# A Nanobody Against a Helical Surface: Sixteen Side-Chain Trials

The target is a bacterial DUF433 domain-containing protein, and the binder is a nanobody, a single antibody domain that binds through three loops, CDR1 to CDR3, with some help from its framework. The site is mostly helical. It presents aromatic rings and aliphatic side chains, with glutamines and acidic groups among them. The chemical problem is therefore mixed: a binder must cover greasy surface snugly without leaving the polar groups poorly matched. All structures and outcomes here are computed, not measured; the effect of each sequence change is inferred from how favorably a structure prediction model rates the interface.

Target sequence: MHNNKILYNGLKIERTDHPHIVRVSGVGGGEPIIMGTRIMVRTIIEQYQMGSSVEEILWDYPNLTSAQVHDALSYYHDHKAEMDAILAQATYEYWQPVILQLGTHHAKTVSQ

Starting nanobody sequence: QVQLQESGGGLVQPGGSLRLSCAASGRIFSSDFMSWFRQAPGKEREFVATAQWLYDVKFYADSVQGRFTVSRDNAKNTVYLQMNSLKPEDTAVYYCAIIRGRFGIVEEVYWGQGTQVTVSS

Modelled complex:
Amino acid sequence: MHNNKILYNGLKIERTDHPHIVRVSGVGGGEPIIMGTRIMVRTIIEQYQMGSSVEEILWDYPNLTSAQVHDALSYYHDHKAEMDAILAQATYEYWQPVILQLGTHHAKTVSQ
Amino acid sequence: QVQLQESGGGLVQPGGSLRLSCAASGRIFSSDFMSWFRQAPGKEREFVATAQWLYDVKFYADSVQGRFTVSRDNAKNTVYLQMNSLKPEDTAVYYCAIIRGRFGIVEEVYWGQGTQVTVSS
């Protein structure tokens, strides 16, 4: 039995048009997540877009099924405008301060 | 590994325009940032503009916002910097860079050799 009540602090699960994808307000800021986890669809898409295969993603997230990972990828394509906005905002938040600082610090590449 | 070659620099009058090009050889990842930095004499290198290679993320330094536009031609492995309304303070060596990593953690940076831009009457 998945203990979703404890996992989500008793918050309501909002279903989507994809069987493995839900929203829970307060989990991942309300972003789409894989049901039974706190793993955001965005996280799966980011790994896939960086060149990871589904099999590599399953290796990194061993409690996910192939069906869950494929459903996250499918959700992206069915909800592309929503997901692209989420990805762009997350990318901006991660990278703006780092890239702005590269000029003011003559940082070497890590593997030099 | 990636090698970068900038071109398009030169001498231009204030208010003029130039377009810089940066051609990349080697593998470019979808999430890589194709970036422009510049360094004026006696100053530290500073960020100018960046675009993510295959995704719709771009951002600019405040000093160039509205005057400079970064774009890319994925088929040619090339990024461009269109510089309009140039000012003497834009005089610098302009560097192309690829910034590679995940979630704001830099794993690799590749730098070009630079191209001189001089804005003078």

Numbering is sequential along each chain. In the starting model, the binder's Phe33 (CDR1), Phe59 (CDR2) and Ile99 (CDR3) cover the greasy center, around the target's Trp95 and Ile99. The binder's Tyr55 lies on the target's Gln49, Arg102 on Met50, and Phe103 on Glu46 and Tyr94. Each trial alters the template, the best design so far, and a variant becomes the new template only if it is predicted to be better.

Trial 1. The replacements are F59Y + G104D. Probably, they leave the binder binding the target just as tightly, so the template stays. Phe59, in CDR2, packs on the target's Tyr92, Trp95, Gln96 and Ile99; Gly104, in CDR3, only grazes Tyr94, Trp95 and Val98. The variant's own contacts are not modelled confidently, so they cannot explain the tie.

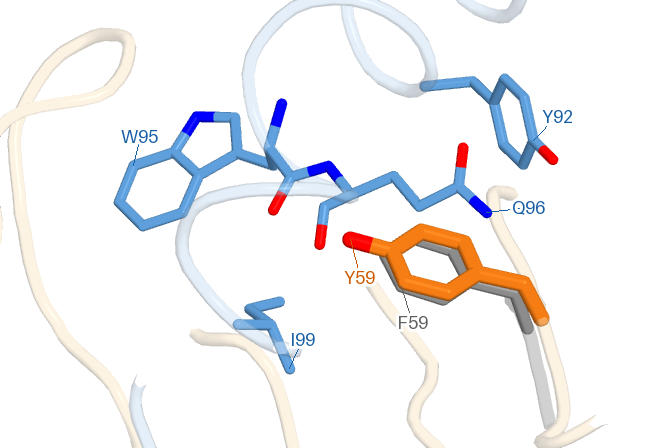
Close-up of F59Y, with the old side chain in gray, the new one in orange and the target's Tyr92, Trp95, Gln96 and Ile99 in blue. The close-ups each come from a single predicted structure, whose polar contacts are dashed; the text follows the consensus of the predictions, so the two can differ.

Trial 2. The replacement is F59H. In this model it renders the binder stickier toward the target, and the variant becomes the template. His59 keeps only the contact with the target's Tyr92. Elsewhere, the binder's Thr50 now reaches Ile99, and Tyr55 adds Leu87 and Ala88. These gains may outweigh the smaller footprint of the new ring, though that is an inference.

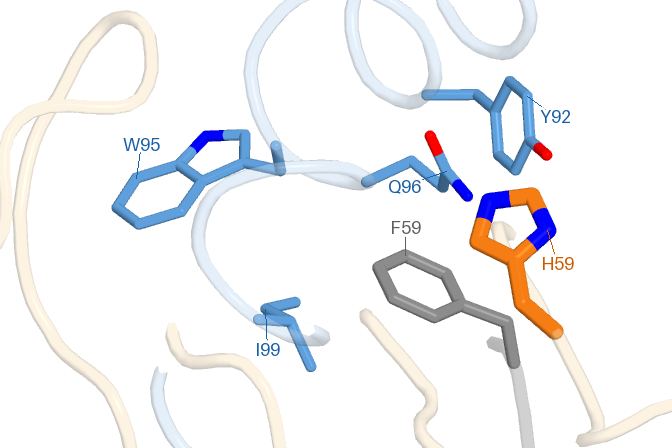
Close-up of F59H, with the target's Tyr92, Trp95, Gln96 and Ile99.

Trial 3. The replacements are T50G + G104M. The variant is predicted to engage the target as strongly as the template does, and the template stays. Gly50 gives up the contact with the target's Ile99, while Met104 now packs on Tyr94. The side chain of His59 gains a hydrogen bond to the backbone of the target's Tyr92, but Phe33, Phe47 and Ile99 of the binder each lose a contact. Gains and losses plausibly cancel.

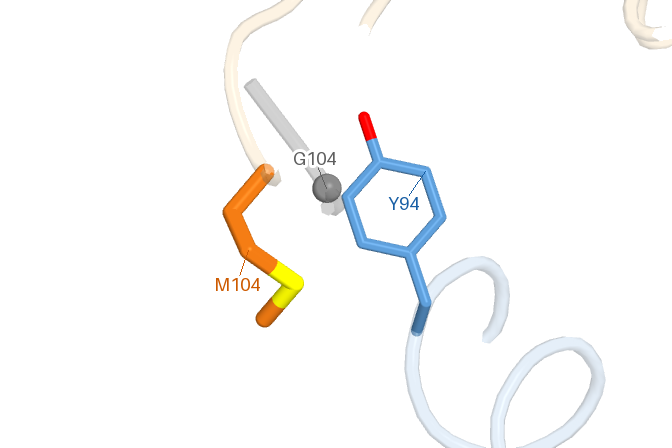
Close-up of G104M near the target's Tyr94, with the old binder laid onto the new pose.

Trial 4. Q52E + V109L is evaluated for its effect on binding, and the predicted call is favorable; the variant becomes the template. In CDR3, Val109 merely brushes the target's Leu102, whereas Leu109 packs against it, as a longer aliphatic side chain might be expected to do. Position 52, in CDR2, touches Thr91 lightly before and after. The binder's Val57 also gains Tyr92. The two replacements were not separated, so the credit is shared.

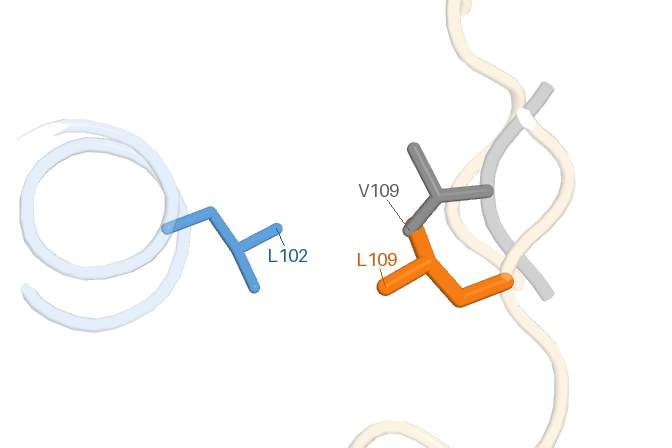
Close-up of V109L, with the target's Leu102.

Trial 5. The replacements are S31I + F33Y, both in CDR1. The annotation, as a prediction, is that they make the binder bind the target much worse; the template stays. Ser31 has no steady contact to lose, but Phe33 packs on the target's Thr91, Trp95 and Ile99. Tyrosine's added hydroxyl may be poorly suited to this greasy spot. The variant's pose is uncertain, and S31I could share the blame.

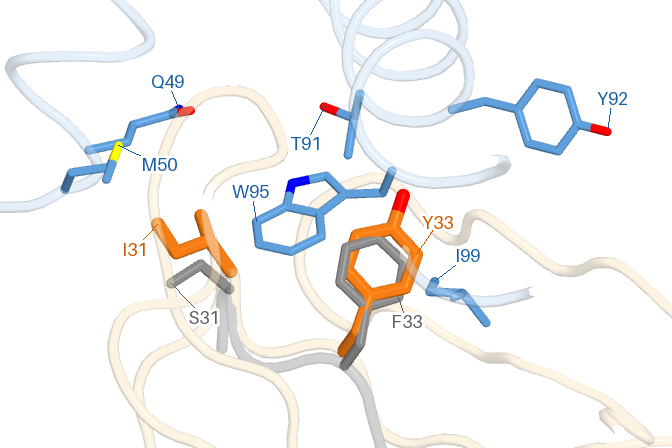
Close-up of S31I + F33Y, with the target's Gln49, Met50, Thr91, Tyr92, Trp95 and Ile99.

Trial 6. The replacements are I99R + G104P, in CDR3. Probably, they leave the binder binding the target far less tightly, and the template is kept. The binder's Ile99 packs on the target's Trp95, Ile99 and Leu102, a hydrophobic setting where arginine's charge would be expected to sit badly. Gly104 makes only light contacts, but proline there may also contribute. No reliable contacts are modelled for the variant.

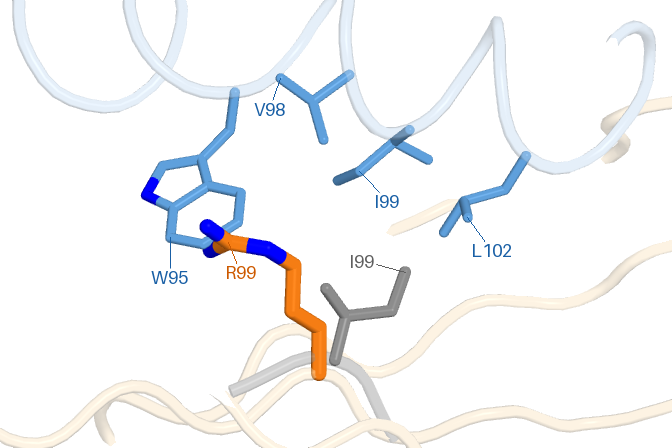
Close-up of I99R, laid onto the earlier design's pose, with the target's Trp95, Val98, Ile99 and Leu102.

Trial 7. The replacements are S35T + F103S + I105L. In this model they render the binder less sticky toward the target, so the template stays. Ser103 still packs on the target's Tyr94 but loses Glu46, which fits the swap of a broad ring for a small polar group. Positions 35 and 105 graze Ile99 and Trp95 respectively, before and after. Even so, the trio was tested only as a set.

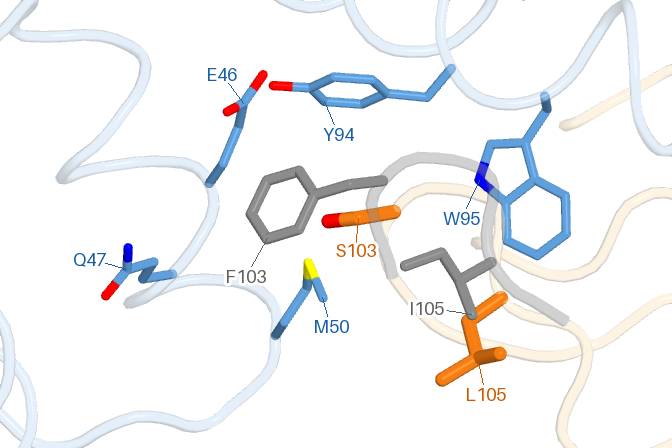
Close-up of F103S + I105L, with the target's Glu46, Gln47, Met50, Tyr94 and Trp95.

Trial 8. The replacements are I99Q + R102T + L109V, all in CDR3. The variant is predicted to engage the target much less strongly than the template does, which therefore stands. In the template, Ile99 covers the target's Trp95, Ile99 and Leu102, Arg102 lies on Met50, and Leu109 packs on Leu102. Glutamine's polar end probably suits the greasy patch poorly, but three contacts are disturbed at once and the new pose is unclear.

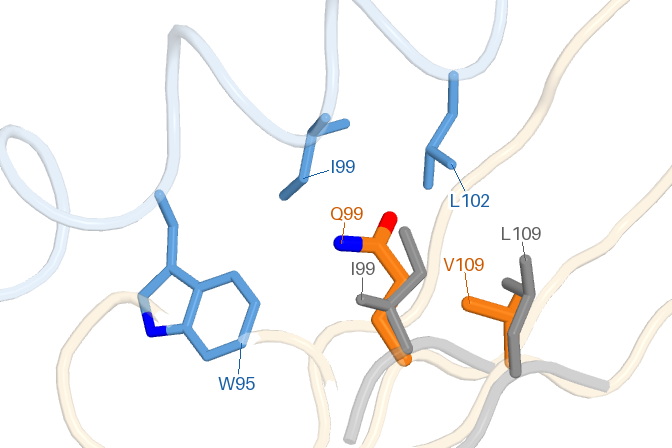
Close-up of I99Q + L109V, laid onto the earlier design's pose, with the target's Trp95, Ile99 and Leu102.

Trial 9. H59F + F103Y + I105V is evaluated for its effect on binding, and the predicted call is strongly favorable; the variant becomes the template. Phe59 packs on the target's Tyr92, Gln96 and Ile99, where His59 had only Tyr92. Tyr103 keeps Glu46 and Tyr94, adds Met50, and hydrogen-bonds to Glu46 and Gln47. A ring carrying a hydroxyl plausibly suits this mixed edge. Position 105 only skims Trp95 either way, and the set does not show which replacement matters most.

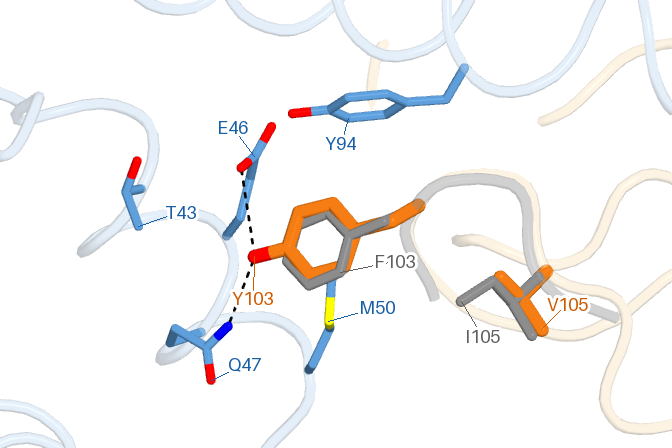
Close-up of F103Y + I105V, with the target's Thr43, Glu46, Gln47, Met50 and Tyr94.

Trial 10. The replacements are F33Y + Y55N + V106A. The annotation, as a prediction, is that they make the binder bind the target much worse; the template stays. Tyr55 hydrogen-bonds to the target's Gln49 and packs on Gln49, Leu87 and Ala88, and asparagine has no ring to cover that area. Phe33 and the lightly touching Val106 change too, so the loss cannot be assigned, and the variant's contacts are not dependable.

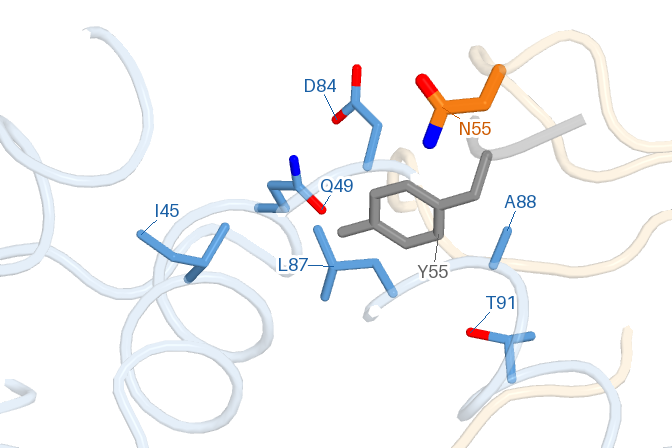
Close-up of Y55N, with the target's Ile45, Gln49, Asp84, Leu87, Ala88 and Thr91.

Trial 11. The replacements are V57W + R102Y + G104M. Probably, they leave the binder binding the target far less tightly, and the template is retained. Val57 packs on the target's Ala88, Thr91 and Tyr92, and tryptophan may be too bulky for that place. Arg102 also loses its place on Met50. G104M was neutral alongside T50G, which turns suspicion toward the other two without settling the matter.

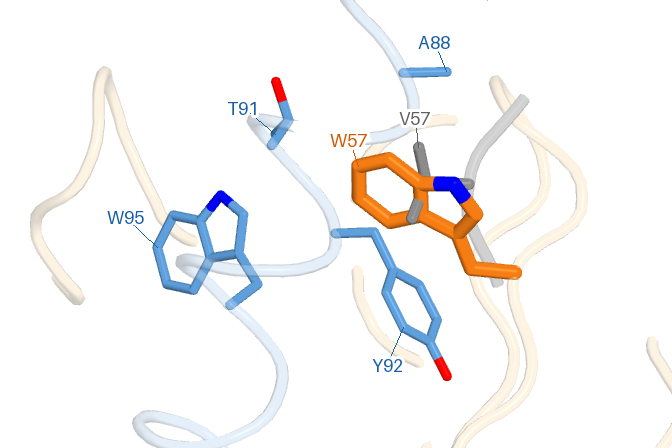
Close-up of V57W, with the target's Ala88, Thr91, Tyr92 and Trp95.

Trial 12. The replacements are Y103N + V106P. In this model they render the binder less sticky toward the target; the template stays. Asn103 keeps only Tyr94, losing Glu46, Met50 and both hydrogen bonds, as might follow from removing the ring. Pro106 does pack on Trp95 and Val98, and the binder's Arg45 gains contact with Gly103 and a backbone-to-backbone hydrogen bond with Thr104. These gains evidently do not compensate in the prediction.

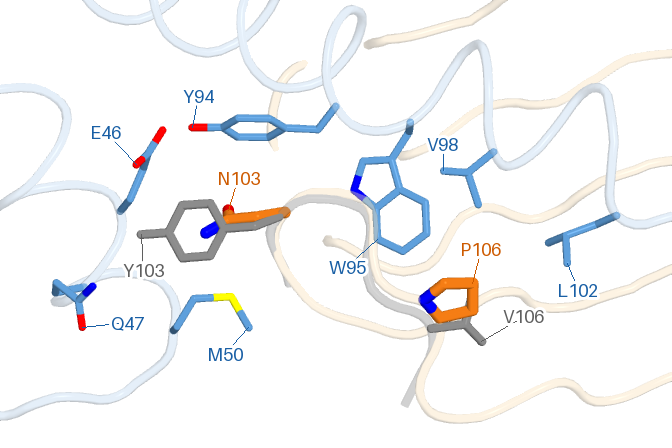
Close-up of Y103N + V106P, with the target's Glu46, Gln47, Met50, Tyr94, Trp95, Val98 and Leu102.

Trial 13. The replacements are F29S + W53E + Y103F. The variant is predicted to engage the target as strongly as the template does, so the template is unchanged. Phe29 and Trp53 have no steady target contact, and neither do their substitutes. Phe103 loses the hydrogen bonds and Met50 but still packs on Glu46 and Tyr94. Keeping the aromatic ring may be what preserves most of the value here.

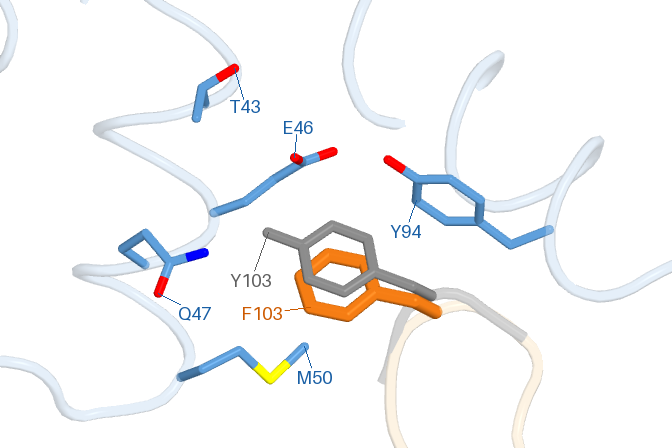
Close-up of Y103F, with the target's Thr43, Glu46, Gln47, Met50 and Tyr94.

Trial 14. T50L + G104I is evaluated for its effect on binding, and the predicted call is strongly unfavorable; the template stays. Thr50 packs on the target's Ile99, and Gly104 skims Tyr94, Trp95 and Val98. Both substitutes are larger, so crowding is a reasonable suspicion, but the variant has no trustworthy pose to confirm it.

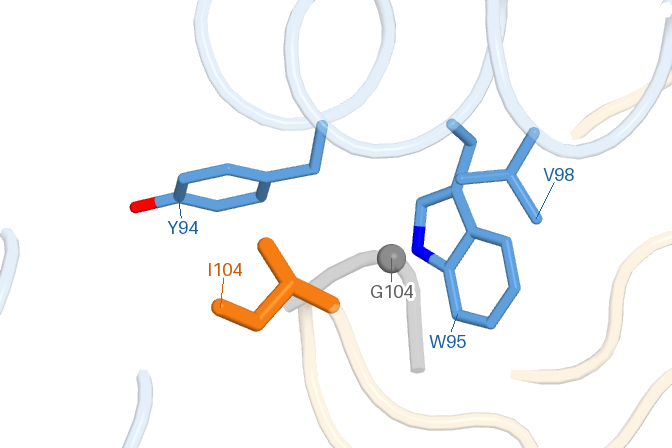
Close-up of G104I, laid onto the earlier design's pose, with the target's Tyr94, Trp95 and Val98.

Trial 15. The replacements are F33V + R102N. The annotation, as a prediction, is that they make the binder bind the target much worse; the template stays. Val33 holds only Trp95, losing Thr91 and Ile99, as its smaller size would suggest. Asn102 merely grazes Met50 and Trp95. Elsewhere, the binder's Leu54 loses Gln49, and Tyr103 loses its hydrogen bond to Glu46.

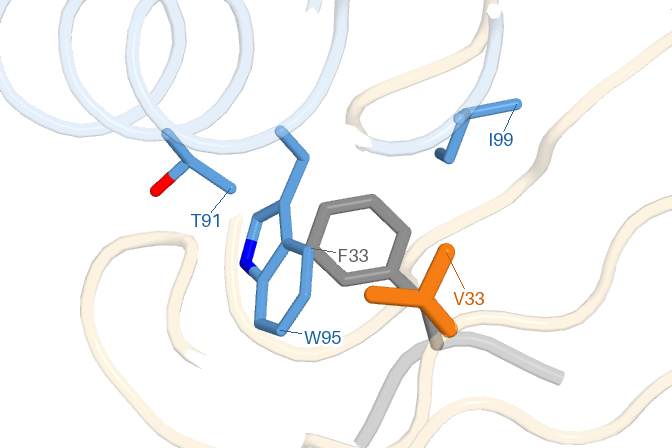
Close-up of F33V, with the target's Thr91, Trp95 and Ile99.

Trial 16. The replacements are F33Q + G101P + G104S. Probably, they leave the binder binding the target far less tightly, so the template stays. Phe33 gives way to a polar, non-aromatic side chain where the target offers Thr91, Trp95 and Ile99, a likely mismatch. The two glycines make only light contacts, but their replacements may matter as well, and the pose is not resolved.

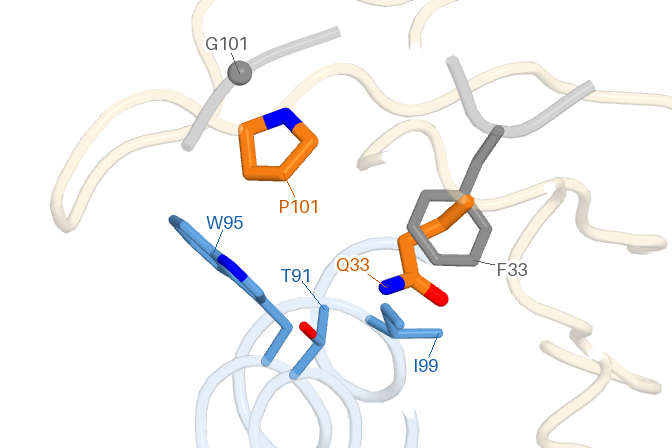
Close-up of F33Q + G101P, with the target's Thr91, Trp95 and Ile99.

The overall best is the design from Trial 9. It differs from the start by Q52E, F103Y, I105V and V109L, with phenylalanine back at position 59, and is predicted to bind far better than the start. Its modelled interface carries moderate confidence.

Final nanobody sequence: QVQLQESGGGLVQPGGSLRLSCAASGRIFSSDFMSWFRQAPGKEREFVATAEWLYDVKFYADSVQGRFTVSRDNAKNTVYLQMNSLKPEDTAVYYCAIIRGRYGVVEELYWGQGTQVTVSS

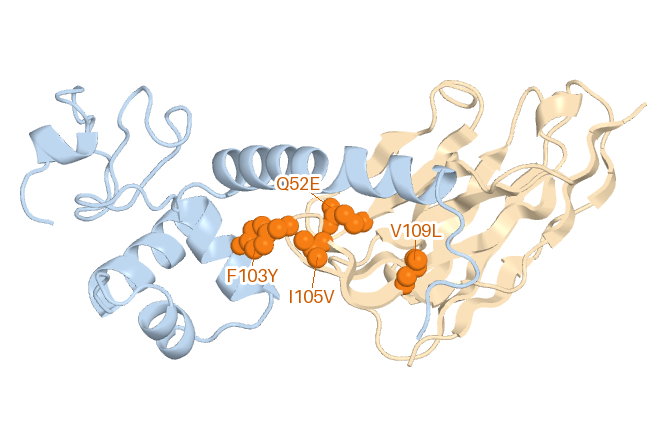
The whole final complex, with the target in pale blue, the binder in pale orange and the side chains that differ from the start as orange spheres.

What does this target want from a binder? The predictions favor a greasy center. At position 33 they favor phenylalanine: tyrosine, valine and glutamine all appear in much weaker variants, though always in company. At position 99 they favor isoleucine against the target's Trp95, Ile99 and Leu102, and the sets bringing in arginine or glutamine do far worse. Position 59 is less clear. Histidine beats phenylalanine in the starting design, yet phenylalanine returns in the best set.

Around that center, the predictions favor an aromatic side chain at 103, facing the target's Glu46 and Tyr94. Serine and asparagine come with losses, while phenylalanine does about as well as tyrosine, so the hydroxyl's worth is unproven. They also favor keeping Tyr55 near Gln49, Val57 beside Ala88 and Thr91, and Arg102 on Met50, although every test of these three was mixed with other changes. Leucine at 109 arrives in a better pair, and its loss comes in a much worse trio.

The things to avoid, on this evidence, are polar or charged groups in the greasy center and loss of the ring at 103. Extra bulk at 50 or 57 also looks risky. Position 104 gives no clean verdict, since its replacements appear in both neutral and much weaker sets. All of this remains prediction, and whether any of these designs binds is unknown.